Fitting a nanobody to a transposon-transfer assisting protein

A surface that mixes oily side chains with charges poses two problems for a binder. It must cover the nonpolar atoms while leaving each charged group either a partner or access to water. This site, on a transposon-transfer assisting protein from Eubacteriales, combines helical methionine and leucines with basic residues and an acidic tail.

The target sequence, possibly one domain of the protein: MIEFSPDEKMMILLYSPGTRSGLIAELKMMQSQLMISEKRLLRLSESVLQKLNKMNDAEFEDMDFFE

The starting nanobody: QVQLQESGGGLVQAGGSLRLSCAASGNTSNISATGWYRQAPGKERELVASISRRGRAQYADSVKGRFTISRDNAKNTVYLQMNSLKPEDTAVYYCAAVTTRRLPGSSYRGKGTMYWGQGTQVTVSS

All structures and binding effects described here are computed predictions, and none has been measured. Numbering runs sequentially along each chain, without an antibody scheme. Every substitution is in the nanobody, and each mutant is built on and compared with the current lead, the best design so far.

R109V/G112M changes two CDR3 residues. Arg109 rests on target Phe66 and shares a backbone hydrogen bond with target Pro17, while Gly112 shares one with target Leu14. The mutant is predicted to bind more weakly, and no reliable binding arrangement emerges. Glycine has no side chain, so methionine may obstruct a close approach between backbones.

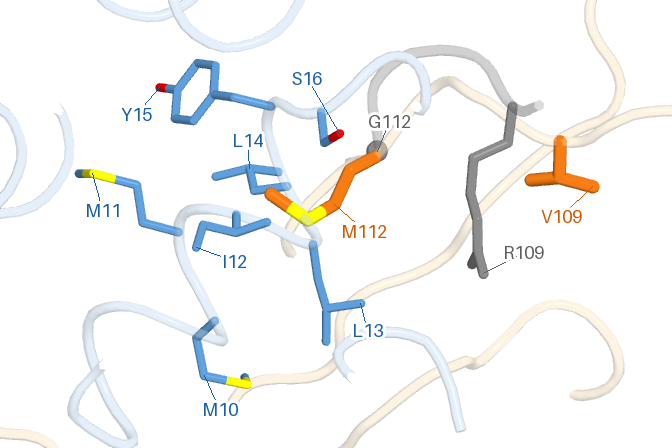
R109V/G112M laid onto the earlier pose near target Leu13 and Leu14, with old side chains gray, new ones orange and target residues blue. Only one of the repeated predictions is pictured each time, with dashes for its possible hydrogen bonds; the text goes by what most predictions agree on, which may be fewer bonds.

R54K/Y108V alters Arg54 in CDR2, which touches target Glu67, and Tyr108 in CDR3, which covers target Pro17 and Gly18. The pair is predicted to improve binding and becomes the current lead. Lys54 keeps its contact, Val108 touches only target Gly18, and binder Gly112 gains a backbone hydrogen bond to target Leu13. CDR3 may sit more comfortably, though neither substitution is tested alone.

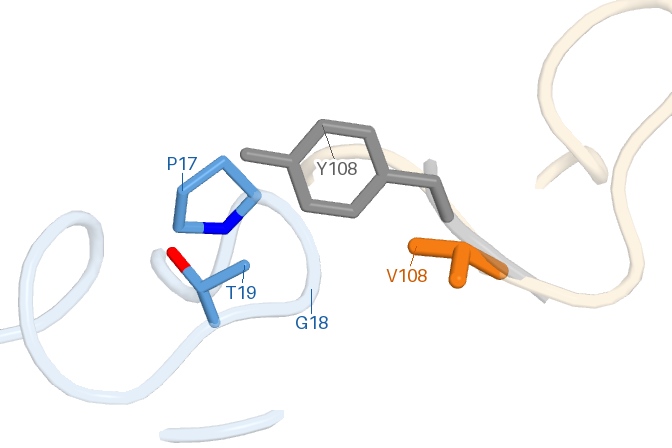
Y108V beside target Pro17, Gly18 and Thr19.

G35R/R109F replaces CDR1 Gly35, which grazes target Met10, and Arg109, which lies against target Phe66. This is expected to be a much weaker binder. Its placement is uncertain, but a long, charged arginine could be hard to accommodate beside the nonpolar methionine.

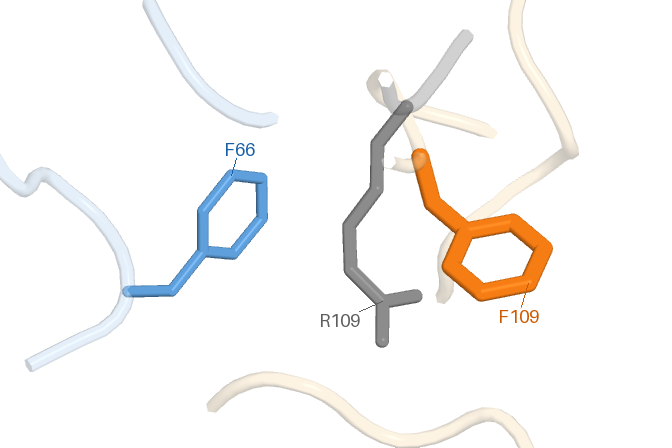
R109F laid onto the earlier pose by target Phe66.

In R53E/G112N, the outgoing Arg53 only brushes target Phe66, whereas Gly112 hydrogen-bonds to the backbone of target Leu13 and Leu14. The mutant is predicted to bind far more weakly. No dependable contacts can be read, although crowding at position 112 is again plausible.

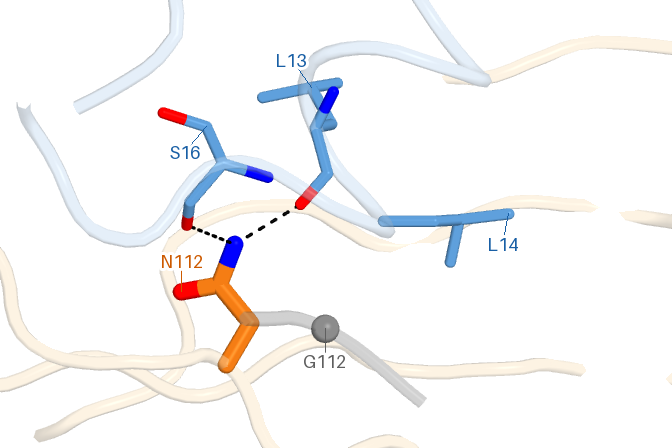
G112N with target Leu13, Leu14 and Ser16.

G35R/R56S changes Gly35, at the edge of target Met10, and CDR2 Arg56, which leans on target Glu67. The combination is predicted to impair binding severely and leaves the complex poorly defined. Arginine may again fit badly at 35, and serine removes a positive charge near the target's acidic tail.

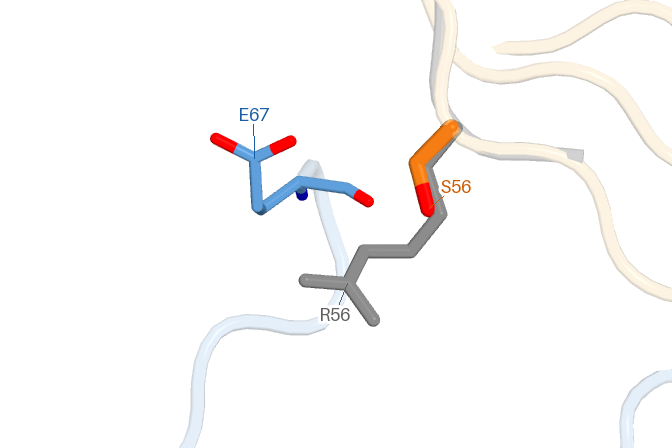
R56S overlaid on the earlier pose near target Glu67.

Y59V/K111Y replaces Tyr59, which skims target Pro6, and CDR3 Lys111, which contacts the target's Tyr15 and Pro17, bonds to its Ser16 backbone and forms a salt bridge with its Glu26. A much weaker binder is expected. The new geometry is unresolved, but tyrosine cannot supply that salt bridge, which may contribute.

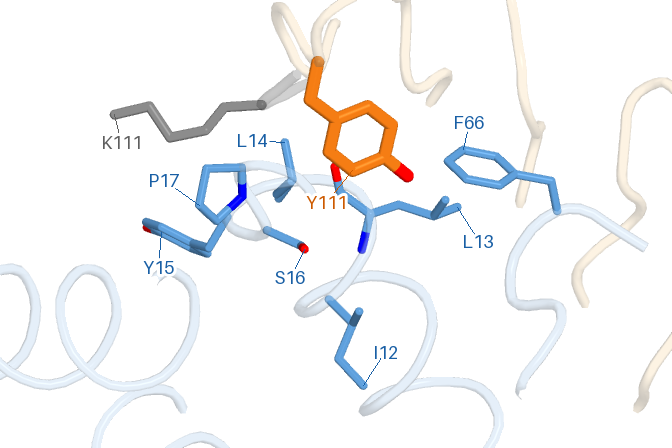
K111Y laid onto the earlier pose near target Tyr15, Ser16 and Pro17.

A33V/S52K enlarges Ala33, which sits on target Met10, and Ser52, which touches target Glu67 and hydrogen-bonds to its backbone. This mutant is predicted to bind much more weakly. Without a trustworthy structure, crowding and loss of the serine hydroxyl are both possible causes.

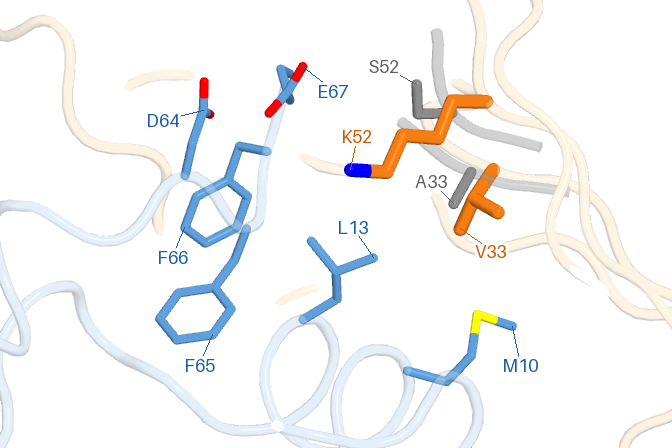
A33V/S52K with target Met10, Leu13, Phe66 and Glu67.

V98A/G112Y changes Val98, which packs against target Leu13, and Gly112, the backbone partner of target Leu13 and Leu14. It is predicted to impair binding greatly, with no settled placement. Alanine may leave the leucine less covered, while tyrosine could force the backbones apart.

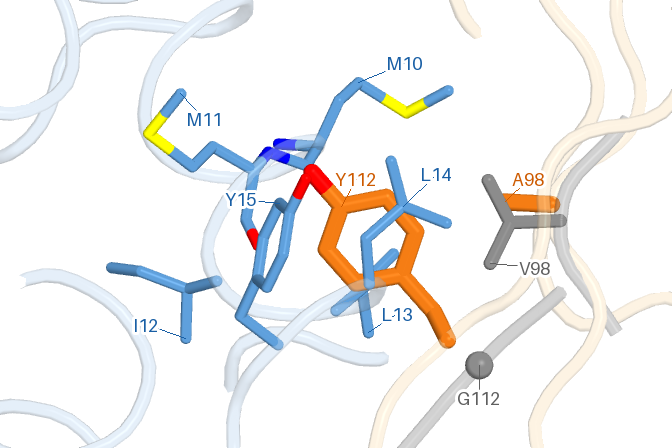
V98A/G112Y overlaid on the earlier pose by target Met10, Leu13 and Leu14.

Q58E/M114E introduces two acids. CDR2 Gln58 touches target Pro6 and hydrogen-bonds to target Lys9, and CDR3 Met114 rests on target Leu14. The mutant is predicted to bind more tightly and is carried forward. Glu58 now forms a salt bridge with the lysine, Glu114 keeps the leucine contact, and binder Ser32 and Thr100 reach target Leu13. The new charge pair is a likely contributor, although the substitutions are not separated.

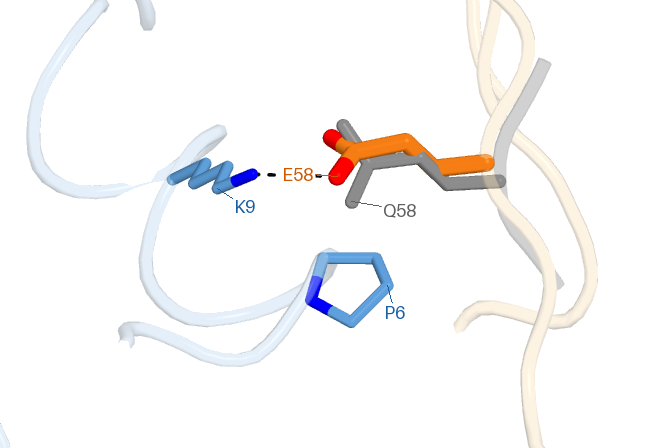
Q58E beside target Pro6 and Lys9.

K54R/E58N alters two salt-bridging residues, Lys54 opposite target Glu67 and Glu58 opposite target Lys9. The result is expected to be a far weaker binder. Arg54 preserves its bridge, but Asn58 touches only target Pro6, and the newly gained contacts with target Leu13 disappear. The short, neutral asparagine is the likelier cause.

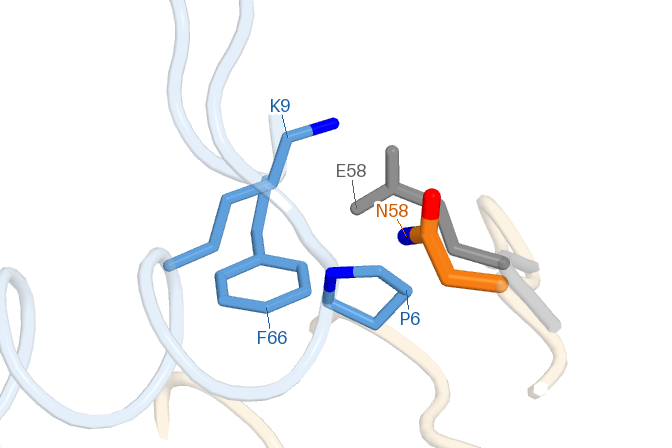
E58N with target Pro6, Lys9 and Phe66.

G35F/K54R replaces Gly35, scarcely in contact with target Met10, and Lys54, paired with target Glu67. Predicted to bind more tightly, it becomes the current lead. Phe35 packs against the methionine, as does binder framework Tyr37, which also hydrogen-bonds to target Asp7. Arg54 touches the glutamate without a salt bridge, and binder Ser32, Ala33 and Glu58 lose some packing. Aromatic rings suit methionine's flexible, sulfur-containing side chain, which may outweigh those losses.

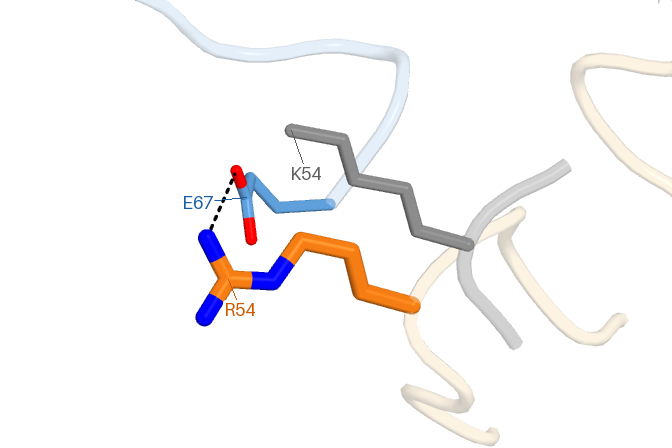
K54R next to target Glu67.

S32A/E58F changes CDR1 Ser32, which grazes target Phe66, and Glu58, which touches target Pro6 and still pairs with target Lys9. It is predicted to bind much more weakly. No reliable complex results, but phenylalanine would leave the lysine without its countercharge.

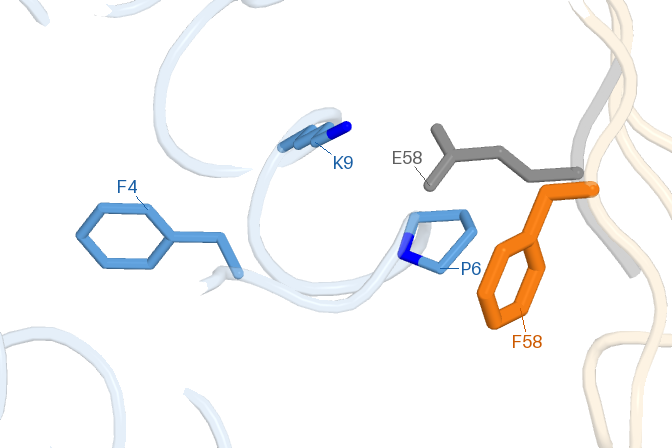
E58F near target Phe4, Pro6 and Lys9.

R109L/G112M replaces Arg109, now only skimming the target's Ser16 to Gly18 loop, and Gly112, bonded to the backbone of target Leu13. The pair is predicted to impair binding sharply. Its contacts are uncertain, though the result fits a shortage of room at 112.

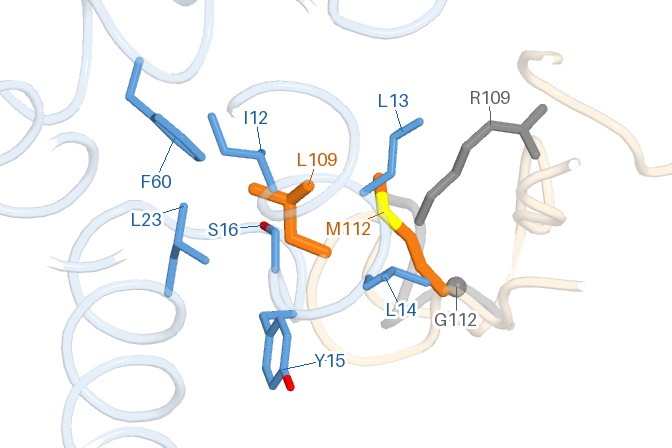
R109L/G112M laid onto the earlier pose near target Leu13, Leu14, Tyr15 and Ser16.

S32N/F35G changes Ser32, lightly touching target Phe66, and takes the Phe35 ring off target Met10. This is expected to be a much weaker binder. Asn32 reaches target Leu13 and some earlier contacts return, but Gly35 hardly meets the methionine, and binder Tyr37 loses its hold on target Asp7 and Met10. This suggests that the two aromatic residues work together.

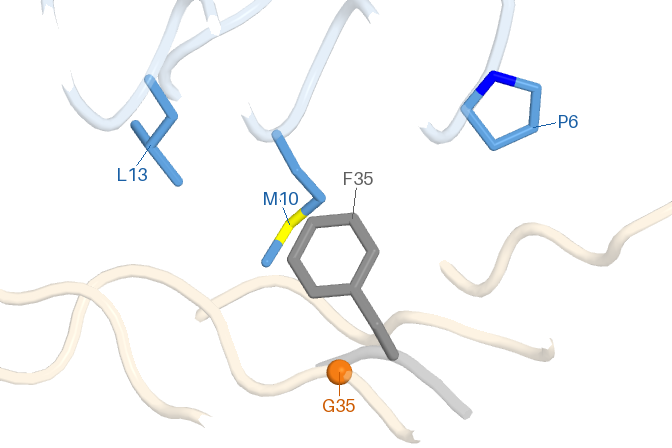
F35G with target Pro6, Met10 and Leu13.

S32N/E58Y swaps Ser32, at the fringe of target Phe66, and Glu58, the charge partner of target Lys9. The mutant is predicted to bind far more weakly and has no clear placement. Tyrosine's hydroxyl is probably a poor stand-in for a carboxylate, though Asn32 may also contribute.

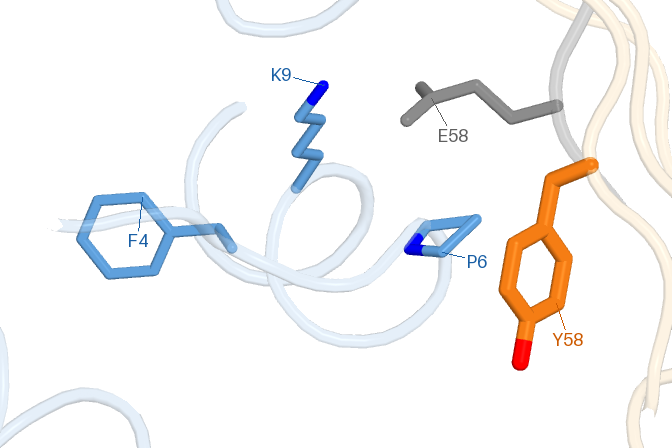
E58Y beside target Phe4, Pro6 and Lys9.

E58N/T99V alters Glu58, with its bridge to target Lys9, and CDR3 Thr99, which has no lasting target contact. It is predicted to impair binding heavily. Asn58 keeps target Pro6 but loses the bridge, Val99 finds no steady partner, and binder Glu44 stops packing against target Arg40. The missing charge is again the simplest explanation.

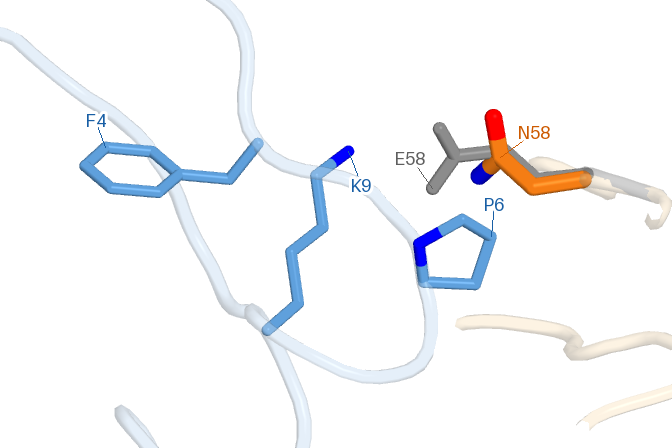
E58N near target Phe4, Pro6 and Lys9.

L103P/G112S replaces Leu103, which brushes target Pro17, and Gly112, on the backbone of target Leu13. A far weaker binder is expected, with no well-defined complex. Even serine may be too large at 112, or proline may distort CDR3.

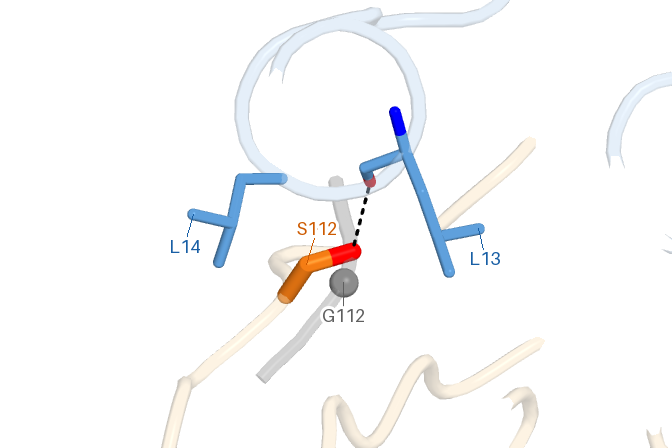
G112S with target Leu13 and Leu14.

S52Y/R53E changes CDR2 neighbors: Ser52 now rests on target Phe66, which Arg53 only grazes. The mutant is expected to be a stronger binder and takes over as the current lead. Tyr52 lies against target Lys9 and Glu67, Glu53 meets target Phe66, and binder Arg54 gains hydrogen bonds to the backbone of target Phe66 and Glu67. Together, the substitutions may help seat the target's tail along CDR2.

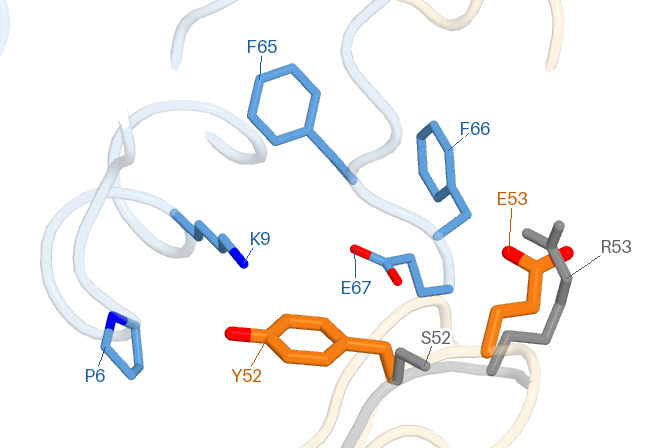
S52Y/R53E among target Lys9, Phe66 and Glu67.

R56K/K111M replaces Arg56, now salt-bridged to target Glu67, and Lys111, which lies across target Tyr15 and Pro17 to pair with target Glu26. It is predicted to bind more weakly. Lys56 keeps its bridge but sits near the like charge of target Lys9. Met111 holds target Ser16 and Pro17 while losing target Tyr15 and Glu26, and binder Arg54 loses a backbone bond to target Phe66. Repulsion and the lost charge pair could both matter.

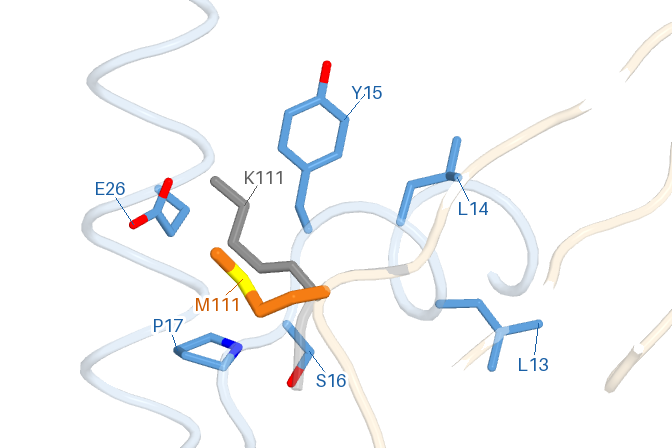
K111M beside target Tyr15, Ser16, Pro17 and Glu26.

The best design overall is the lead reached with S52Y/R53E. It carries G35F/S52Y/R53E/Q58E/Y108V/M114E, with position 54 back at arginine. Its interface is confidently modelled, and it is predicted to bind far more tightly than the starting nanobody.

Its sequence: QVQLQESGGGLVQAGGSLRLSCAASGNTSNISATFWYRQAPGKERELVASIYERGRAEYADSVKGRFTISRDNAKNTVYLQMNSLKPEDTAVYYCAAVTTRRLPGSSVRGKGTEYWGQGTQVTVSS

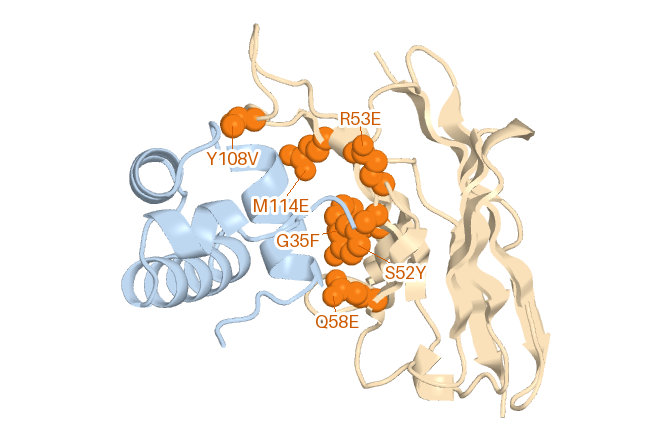
The final complex, with the target pale blue, the binder pale orange and side chains that differ from the start as orange spheres.

The predictions favor nonpolar cover for the target's Met10, Leu13 and Leu14. Binder Phe35, Tyr37 and Trp116 gather around the methionine, and Val98 touches all three. Around this patch they favor complementary charges: binder Glu58 for target Lys9, binder Lys111 for target Glu26, and binder Glu44 for target Arg43. The target's tail is held by CDR2, where Tyr52 and Glu53 supply packing, and Arg54 and Arg56 pair with target Asp64 and Glu67 respectively. Glycine appears to suit binder position 112, where the two backbones meet.

Because the substitutions come in pairs, advice on single positions remains an inference. The recurring patterns argue against any side chain at 112, arginine at 35, and trading Glu58 or Lys111 for a neutral residue.